The target is an aspartyl/asparaginyl beta-hydroxylase from Sphingorhabdus sp. SMR4y, or possibly one domain of it, and the binder is an antibody Fv.

Target sequence: MSYDTRAWFIWKDLLMPIMDHATRQYGYRERAYPKSMFARLAAGKVIEPHCDGAGSHLLTHKIHIPLATTPDATFQVAGETFHLPAGHAFEVNNIVEHGAFNRGQTDRIHFIFEMYDASQLSSQAA

Starting antibody: VH: QVQLQESGAELVRPGASVKLSCKASGYNIIIQFVNWVKQRPGQGLEWIGNILAIIGSINYNQKFKDKATLTVDKSSNTAYIQLSSPTSEDSAVYYCTRRSDTPDYWGQGTTLTVSA VL: DIQLTQSPALMSASPGEKVTMTCSASSSLKNIYWYQQKPRSSPKPWIYLTSKLASGVPARFSGSGSGTSYSLTISSMEAEDAATYYCQQAYNNTATFGGGTKLELK

This is the structural model for those sequences.
């Protein structure tokens, strides 16, 4: 089973340029992306409000890039409801109470990844 | 500024495969659905299919699944539609569009003429 | 797949007349989209999310409907409104167009 080799080419050639562009404005010299996923919230489905655990989310930026969505697909974070428009990158605070609602007729698809400043660990490389 | 620039008019012989292009500027083409739409002279709009390249999602209208092949070249930020074994029924204007959660962006259209 | 039926296929109206055209869906939808197309031009987004006007669309246009029945209305016809209007749905990130309503100036 060689999923790791095939996944590495997809990761390197396809996803990293997208994540690099989306996070350029943070100004970090060396960015690391420890986790990524594609998340689908089907038409009419709900992720009930909850809090995530304190783990990796406290140490990293969690970034959403909506790929397919409608204004009827919303987030609720700390009681505030909003929509994330397609084609833009958003940092989402998911350690407070949050939920997601797709009241539209199309699936909502997000690319979600984590990012942190890796230059703190490799400052001697310069 | 989001823009979709389609290739110029094409004249092809029957049976000669043809590939039409749609170059995006102002955004990365692989992160949004690209839709293709056909319109024969004096006729309505027909949805051919779409592609979301980042996840490898390709969807075809059943009428076109044996006629059209949709691809994206990420290095040139360009979507393509390839038409196999063209006939006079394939003579039409072909539009590419980007679906958004606001009004769509449309290319200017490419006229394909399949000679007799 | 969802089918869209536009009625009428062809209509005409004099300046100042109220114009209403319809789009019927084979299954219930939450929203539809309308496009205006003039000869030798690409379709232009006209109404999105059932009732919201695209940028530059005159206020005399409105969209309404729910479920399986939707309409586009022009409160007072003007010469520039003569065009073909298409409805569209985009269920599950696919698309279906209606057959179009051609509106002519009488």
């Amino acid at each position: 089973m060689s999923y790791d080799t095939r996944a590495w080419f997809i990761w390197k050639d396809l996803l990293m340029p997208i994540m690099d562009h989306a996070t350029r404005q943070y100004g970090y010299r060396e960015r690391a992306y420890p986790k990524s996923m594609f998340a689908r919230l089907a038409a009419g489905k709900v992720i009930e409000p909850h809090c995530d655990g304190a783990g990796s989310h406290l140490l990293t930026h969690k970034i959403h890039i909506p790929l397919a969505t409608t204004p009827d697909a919303t987030f609720q974070v700390a009681g505030e409801t909003f929509h994330l428009p397609a084609g833009h990158a958003f940092e989402v605070n998911n350690i407070v109470e949050h939920g997601a609602f797709n009241r539209g007729q199309t699936d909502r698809i997000h690319f979600i990844f984590e990012m942190y400043d890796a230059s703190q660990l490799s400052s001697q490389a310069a | 500024q989001v823009q979709l620039q389609e290739s110029g008019a094409e004249l092809v012989r029957p049976g000669a495969s043809v590939k039409l292009s749609c170059k995006a500027s102002g955004y990365n083409i692989i992160i949004q659905f690209v839709n293709w739409v056909k319109q024969r002279p004096g006729q309505g709009l027909e949805w051919i299919g779409n592609i979301l390249a980042i996840i490898g999602s390709i969807n075809y209208n059943q009428k076109f699944k044996d006629k059209a092949t949709l691809t994206v070249d990420k290095s040139s930020n360009t979507a393509y539609i390839q038409l196999s074994s063209p006939t006079s029924e394939d003579s039409a204007v072909y539009y590419c569009t980007r679906r958004s959660d606001t009004p769509d962006y449309w290319g200017q259209g490419t006229t394909l003429t399949v000679s007799a | 797949d969802i089918q869209l039926t536009q009625s009428p296929a062809l209509m005409s109206a004099s300046p100042g007349e109220k114009v209403t055209m319809t789009c019927s869906a084979s299954s219930s939808l939450k929203n539809i989209y309308w496009y205006q197309q003039k000869p030798r031009s690409s379709p232009k987004p006209w109404i999105y999310l059932t009732s919201k006007l695209a940028s530059g669309v005159p206020a005399r246009f409105s969209g309404s409907g729910s479920g399986t029945s939707y309409s586009l209305t022009i409160s007072s016809m003007e010469a520039e409104d003569a065009a073909t209007y298409y409805c569209q749905q985009a269920y599950n990130n696919t698309a279906t167009f209606g057959g179009g309503t051609k509106l002519e100036l009488k």

The site spans helix, strands and loops. Leu14, Leu15 and Ile18, all helical, form a hydrophobic surface with the strand residues Phe38, Leu67 and Ile109. The more polar loops include Thr69 to Asp72, His83, and Arg103 to Asp107.

Antibody residues carry the prefix H: (heavy) or L: (light), target residues carry none, and numbering is sequential along each chain. Each mutant is compared with the parent sequence, the best design up to that point. All structures and changes in binding described here are computed predictions, with no measurement behind them.

## Mutant 1: H:L52G

H:L52G, in CDR-H2, gives a large predicted loss, and the model cannot place the antibody with confidence. H:Leu52 only grazes Leu67, so its direct contact hardly explains this. Glycine removes the side chain and frees the backbone, which may unsettle a loop that also presents H:Ile54 and H:Ile55 to the target.

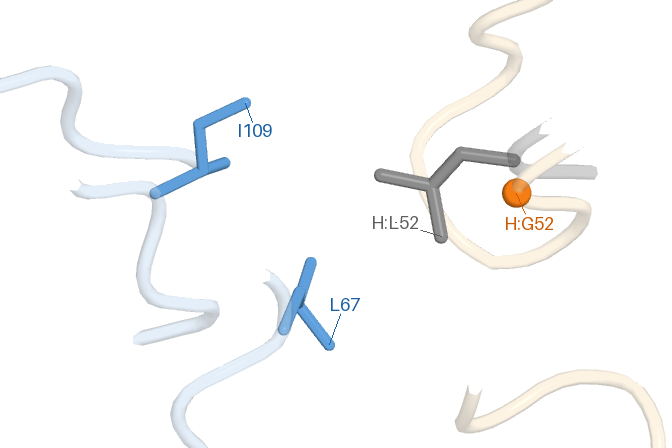
H:L52G is overlaid on the parent pose near Leu67 and Ile109, with the old side chain gray, the new residue orange and target residues blue. Throughout, dashed lines are the polar contacts of just the one model drawn; only those that persist from model to model count as bonds in the text.

## Mutant 2: H:I54Y

With H:I54Y, the antibody is far less likely to bind, by the model, and has no reliable pose. H:Ile54 sits against Leu15, Ile18, Phe38 and Leu67. Tyrosine brings a hydroxyl into these nonpolar surroundings, where it may be buried without a hydrogen-bond partner.

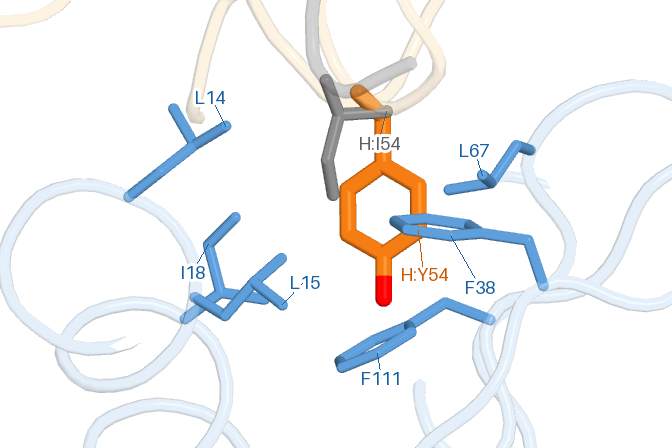
H:I54Y is overlaid on the parent pose among Leu14, Leu15, Ile18, Phe38, Leu67 and Phe111.

## Mutant 3: H:D101Y

The CDR-H3 mutation H:D101Y ranks worse, and its placement is uncertain. H:Asp101 hydrogen-bonds to His83 and the Ala86 backbone while resting against Thr69, Thr70 and Pro85. A long aromatic side chain probably cannot reproduce the bonds of this compact carboxylate.

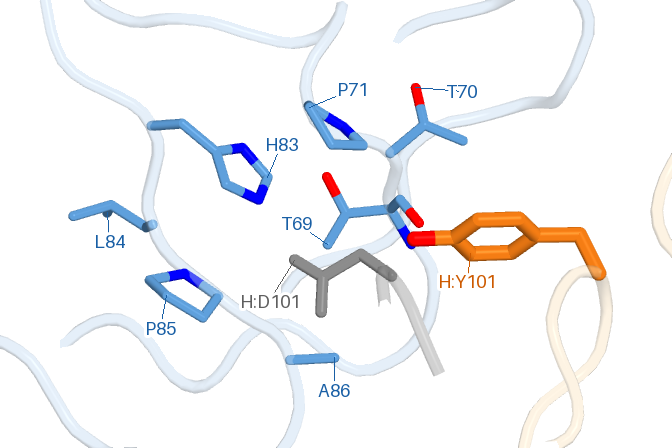
H:D101Y is overlaid on the parent pose beside Thr69, Thr70, His83, Pro85 and Ala86.

## Mutant 4: H:D101Q, L:N31S, L:Y91F

Together, H:D101Q, L:N31S and L:Y91F are predicted to impair binding severely, leaving no dependable pose. Glutamine lengthens and neutralizes the partner of His83, serine shortens the side chain that bonds to Asp72, and phenylalanine removes a hydroxyl from the ring against Gln105. Each looks conservative, and their individual costs cannot be separated.

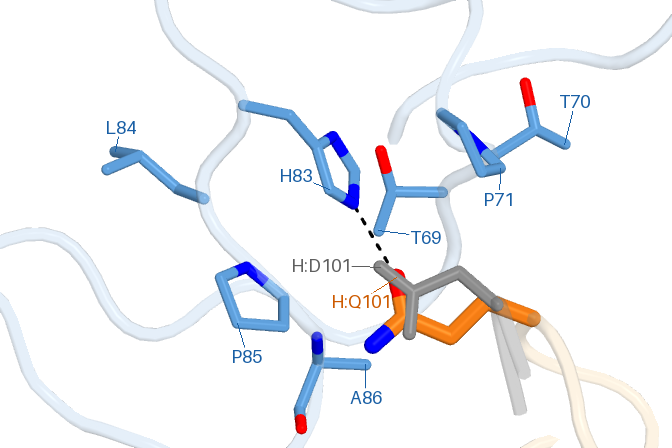
H:D101Q is shown with Thr69, Thr70, His83, Pro85 and Ala86.

## Mutant 5: H:Q32E, H:F33E, L:L29P

Combining H:Q32E, H:F33E and L:L29P brings a large predicted loss, with no clear docking arrangement. In the parent, H:Phe33 packs against Ala68, H:Gln32 brushes Leu67, Ala86 and Gly87, and L:Leu29 brushes Gln105. Adjacent negative charges may suit this uncharged surface poorly, or proline may distort CDR-L1.

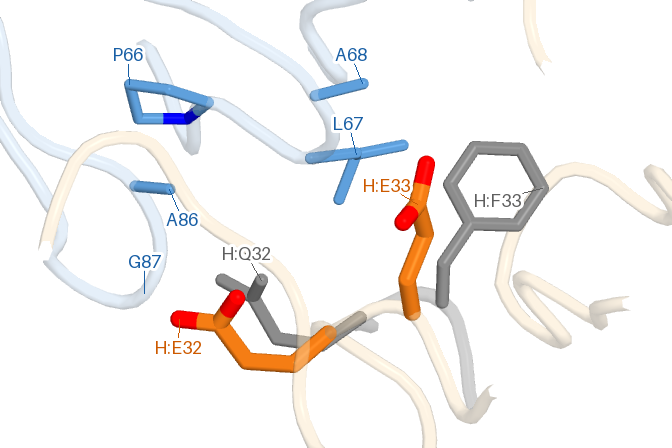
H:Q32E and H:F33E are overlaid on the parent pose near Leu67, Ala68, Ala86 and Gly87.

## Mutant 6: H:I31L

H:I31L, in CDR-H1, is predicted to improve binding, and this mutant becomes the parent sequence. Isoleucine packs against Ile18 and Leu67, whereas leucine keeps only Leu67 in this model, so added contact does not explain the gain. Leucine is equally large but branches farther from the backbone, which may let the loop settle more comfortably.

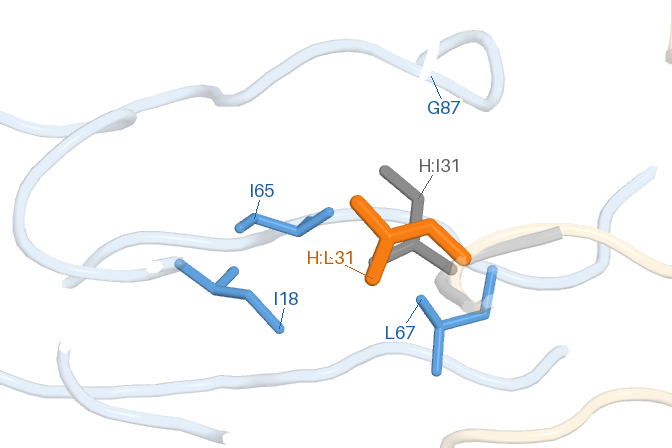
H:I31L is shown with Ile18, Ile65, Leu67 and Gly87.

## Mutant 7: H:R99Q, L:A54Q, L:N92S

The combination of H:R99Q, L:A54Q and L:N92S ranks better, and all three are carried forward. H:Gln99 just reaches Ala86, where arginine had no stable contact, and L:54 stays off the target. L:Asn92 lightly touched Gln105, Thr106 and Asp107, while serine skims only Thr106.

Nearby, H:Gln32 now packs against Gly87 and H:Ser100 bonds to the Ala86 backbone. However, H:Ile54 loses Leu15, and H:Asp101 loses Thr69 and Pro85. The benefit may come from small loop adjustments and cannot be assigned to one mutation.

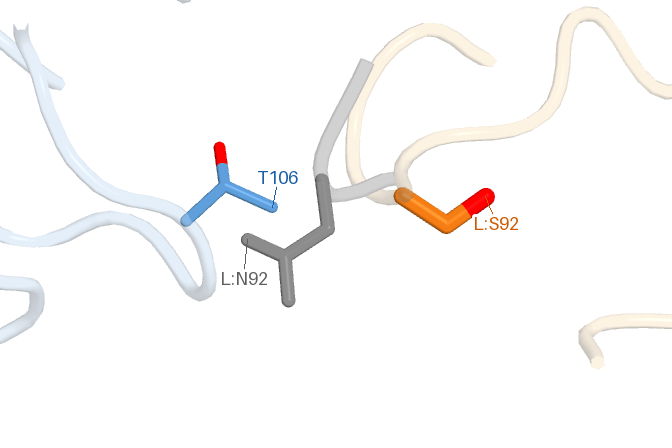
L:N92S is shown beside Thr106, with the parent overlaid on the new pose.

## Mutant 8: H:S57E, L:N31H, L:K52N

A predicted gain follows from H:S57E, L:N31H and L:K52N, which all enter the parent sequence. None of the replaced residues holds a steady contact in the preceding model, where L:Asn31 has lost its bond to Asp72. Now H:Glu57 forms a salt bridge with Arg40, and L:His31 bonds to Asp72 and, through its backbone, to Gln105. L:Asn52 makes no lasting contact.

Packing shifts too: H:Leu52 gains Ile109, H:Ile54 trades Leu67 for Leu15, and H:Asp101 regains Pro85, while the recent contacts of H:Gln32 and H:Ser100 disappear. Matching the charges of Arg40 and Asp72 with suitable partners is a plausible explanation, though neither mutation is tested alone.

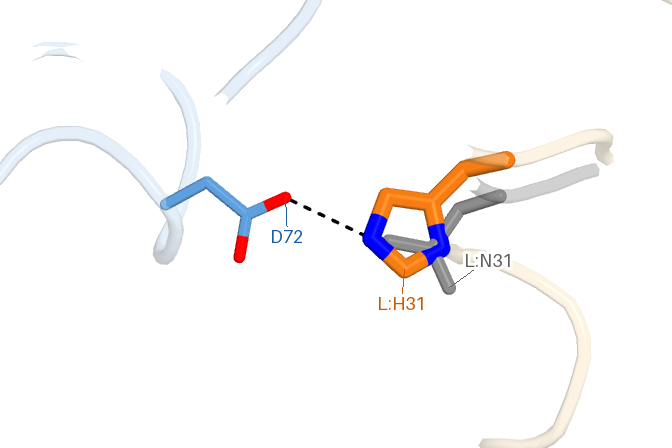
L:N31H is shown beside Asp72, with the parent overlaid on the new pose.

## Mutant 9: H:L31F, L:S92T, L:N93L

The mutant carrying H:L31F, L:S92T and L:N93L ranks far worse and cannot be placed reliably. In the current parent, H:Leu31 touches both Ile18 and Leu67, a space that phenylalanine may crowd. Threonine could disturb the backbone hydrogen bond between L:Ser92 and Gln105, and leucine cannot replace the bond from L:Asn93 to Asp107. Any of these could contribute.

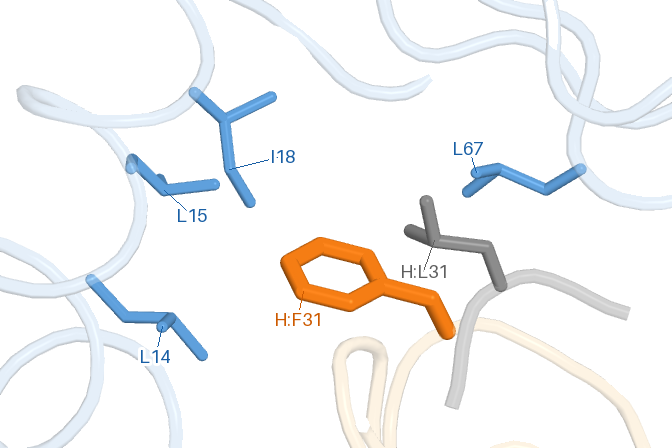
H:L31F is shown with Leu14, Leu15, Ile18 and Leu67.

## Mutant 10: H:I54F

H:I54F leaves predicted binding about the same, so isoleucine stays. The ring keeps Leu15 and Phe38 and also reaches Leu14, Ile18, Leu67 and Phe111. Meanwhile, H:Leu52 loses Ile109 and the framework residue H:Lys74 loses Leu14, which may offset the new packing. Since a ring fits here, the earlier loss with tyrosine points toward its hydroxyl, although that mutant had a different parent.

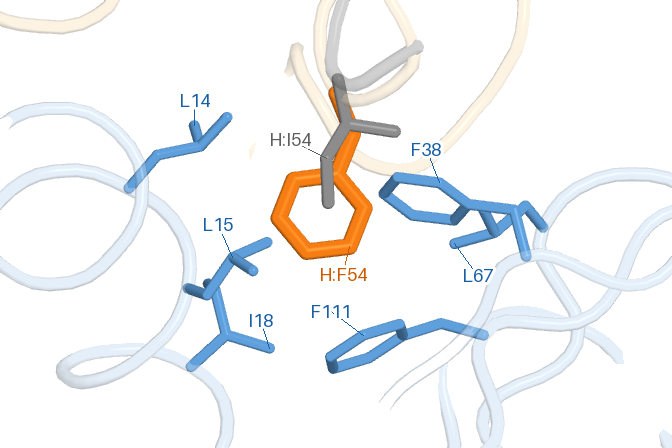
H:I54F is shown among Leu14, Leu15, Ile18, Phe38, Leu67 and Phe111.

## Mutant 11: H:F33I

Little changes in the ranking with H:F33I, and the parent is retained. Isoleucine keeps Ala68 but gives up Ile109, while H:Ile54 picks up Leu67 and H:Asp101 picks up Pro71. The aromatic ring appears dispensable when another hydrophobic side chain takes its place.

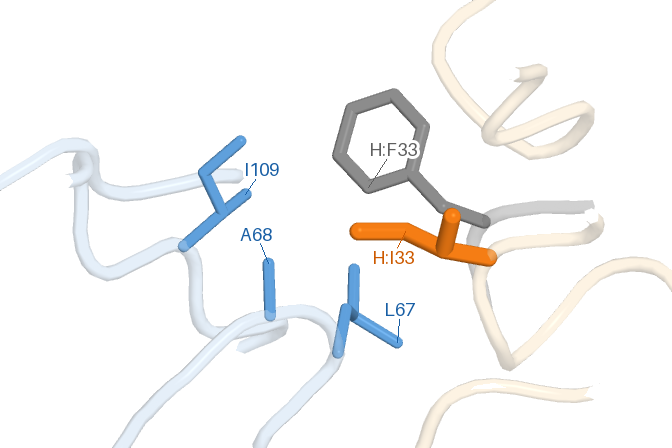
H:F33I is shown with Leu67, Ala68 and Ile109.

## Mutant 12: H:I55W, H:D101W, L:N93Q

H:I55W, H:D101W and L:N93Q make the antibody much less likely to bind, by the model, which finds no convincing pose. One tryptophan replaces an isoleucine lying against Phe38 and Ile109, and the other replaces the aspartate bonded to His83 and Ala86. Glutamine lengthens the partner of Asp107. Crowding and broken hydrogen bonds are both plausible causes.

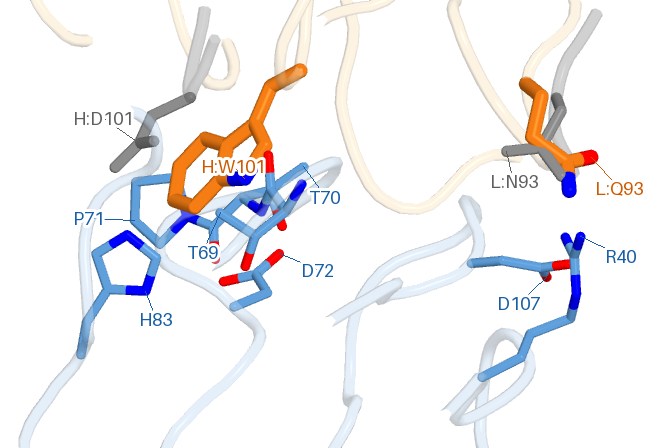
H:D101W and L:N93Q are overlaid on the parent pose near Thr69, Thr70, Pro71, His83 and Asp107.

## Mutant 13: L:L29Y

The CDR-L1 mutation L:L29Y ranks level with the parent and is not adopted. Tyrosine lies against Gln105, as leucine does. L:Lys30 gains a salt bridge with Asp72, but L:Tyr91 loses its contact with Gln105, so the rearrangement seems to be an even exchange.

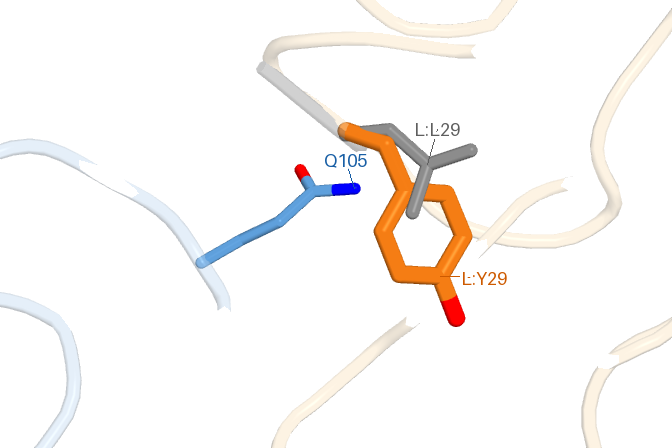
L:L29Y is shown beside Gln105.

## Mutant 14: H:D101L, L:L49M, L:S92R

H:D101L, L:L49M and L:S92R together give a predicted loss. L:Met49 preserves the packing on Pro71, L:Arg92 preserves the backbone bond to Gln105, and H:Ile54 gains Leu67. H:Leu101, however, rests on Thr70 and Pro71 instead of Thr69 and Pro85, without the bonds to His83 and Ala86. That change is the likeliest cause, though it is not isolated here.

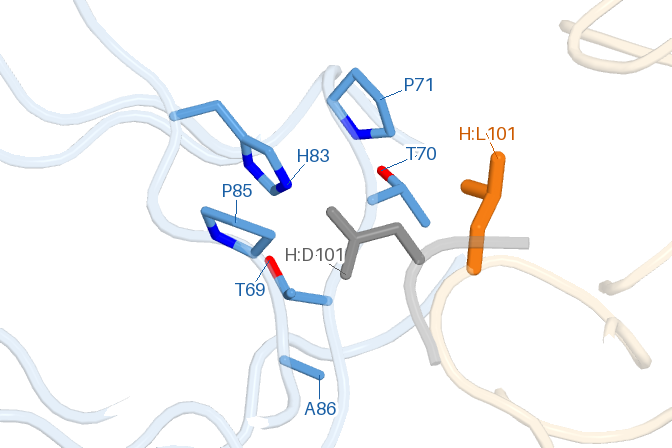
H:D101L is shown with Thr69, Thr70, Pro71, His83, Pro85 and Ala86.

## Mutant 15: H:E57V, H:D101N, L:L49T

Predicted binding is greatly impaired by H:E57V, H:D101N and L:L49T, and the pose becomes uncertain. Valine cannot form the salt bridge with Arg40, and threonine offers Pro71 less nonpolar surface. Asparagine keeps the shape of aspartate but loses the charge and turns an acceptor into a donor. With three contacts altered at once, its own effect remains unknown.

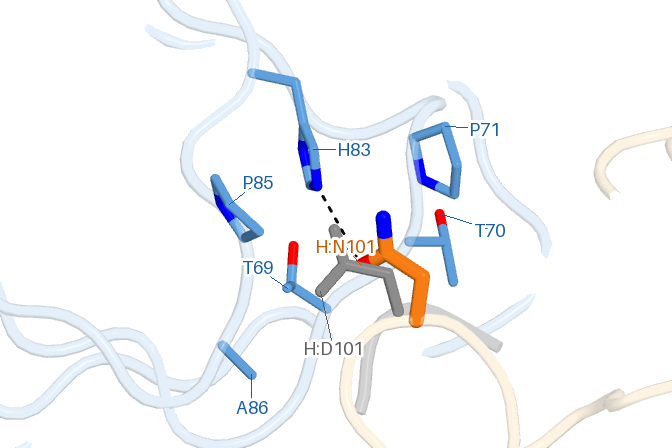
H:D101N is shown with Thr69, Thr70, Pro71, His83, Pro85 and Ala86.

## Mutant 16: L:A90N

L:A90N, in CDR-L3, produces no clear predicted gain or loss, and alanine is kept. Alanine bonds to Gln105 through its backbone, while asparagine bonds through its side chain and packs against Thr106. L:Asn93 gains a bond to the Asp107 backbone and H:Ile54 gains Leu67, but H:Leu52 loses Ile109 and L:Leu29 loses Gln105. These changes apparently cancel.

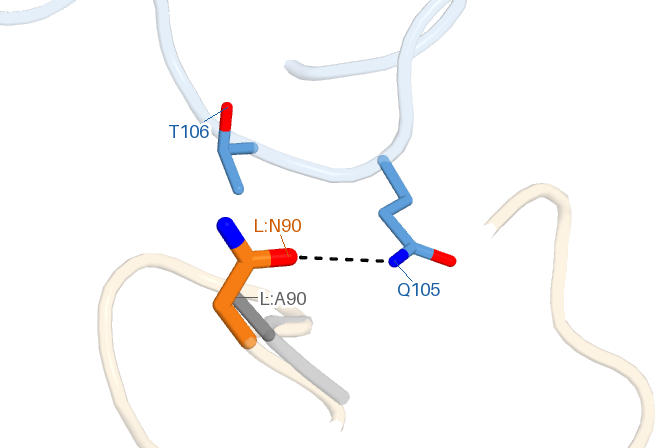
L:A90N is shown with Gln105 and Thr106.

## Mutant 17: H:D101I

H:D101I ranks far worse than the parent. Isoleucine touches Thr70 and Thr106, abandoning Thr69, Pro85 and the bonds to His83 and Ala86. The light chain is disturbed as well: L:Leu29 leaves Gln105, and L:Asn93 no longer bonds to Asp107. This suggests that the aspartate helps position the whole antibody, a role that nonpolar packing does not fill.

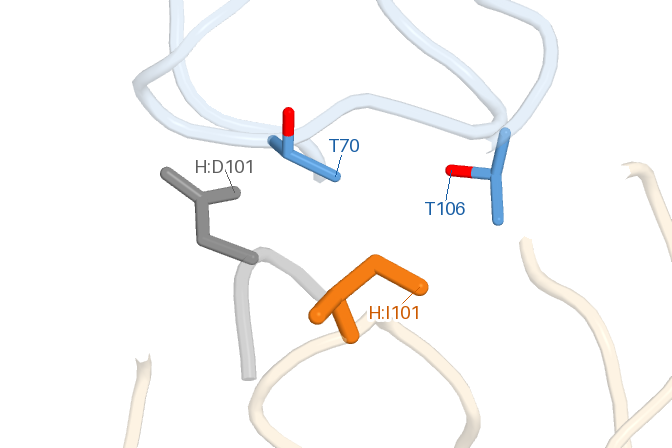
H:D101I is shown near Thr70 and Thr106, with the parent overlaid on the new pose.

## The resulting design

Mutant 8 is the best overall. It ranks far better than the starting antibody, and its interface is predicted with confidence. It carries H:I31L, H:S57E, H:R99Q, L:N31H, L:K52N, L:A54Q and L:N92S.

Final antibody: VH: QVQLQESGAELVRPGASVKLSCKASGYNIILQFVNWVKQRPGQGLEWIGNILAIIGEINYNQKFKDKATLTVDKSSNTAYIQLSSPTSEDSAVYYCTRQSDTPDYWGQGTTLTVSA VL: DIQLTQSPALMSASPGEKVTMTCSASSSLKHIYWYQQKPRSSPKPWIYLTSNLQSGVPARFSGSGSGTSYSLTISSMEAEDAATYYCQQAYSNTATFGGGTKLELK

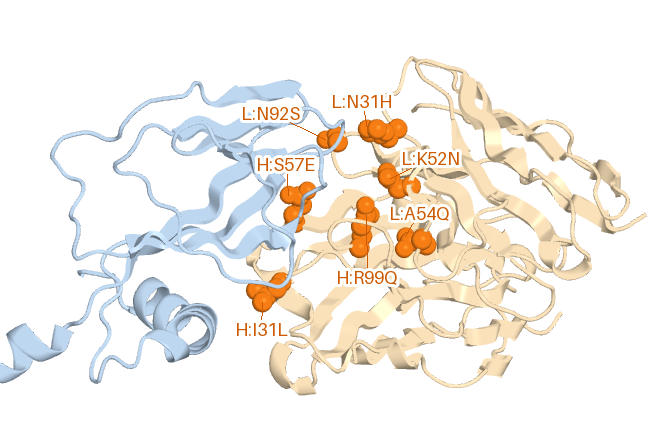
The final complex is shown with the target pale blue, the antibody pale orange and the side chains that differ from the start as orange spheres.

## What the target wants from a binder

Against the hydrophobic surface, the predictions favor nonpolar side chains at H:30, H:31, H:33, H:52, H:54 and H:55. Leucine is preferred to isoleucine at H:31, while isoleucine and phenylalanine serve about equally at H:33 and H:54. Glycine at H:52 and tyrosine at H:54 are best avoided.

The polar part of the site favors matched partners, above all aspartate at H:101 for His83 and the Ala86 backbone. Every mutant replacing it ranks worse, including those with tyrosine or isoleucine alone. Glutamate at H:57 for Arg40, histidine at L:31 for Asp72 and asparagine at L:93 for Asp107 are also worth keeping, though their support comes from combined mutations.

The light chain holds Gln105 with backbone hydrogen bonds from L:30, L:31, L:90 and L:92, so preserving loop shape probably matters there, while L:Leu49 supplies nonpolar contact with Pro71. Throughout, the predictions favor keeping this network intact, and give little reward for a larger side chain that gains contacts at its neighbors' expense.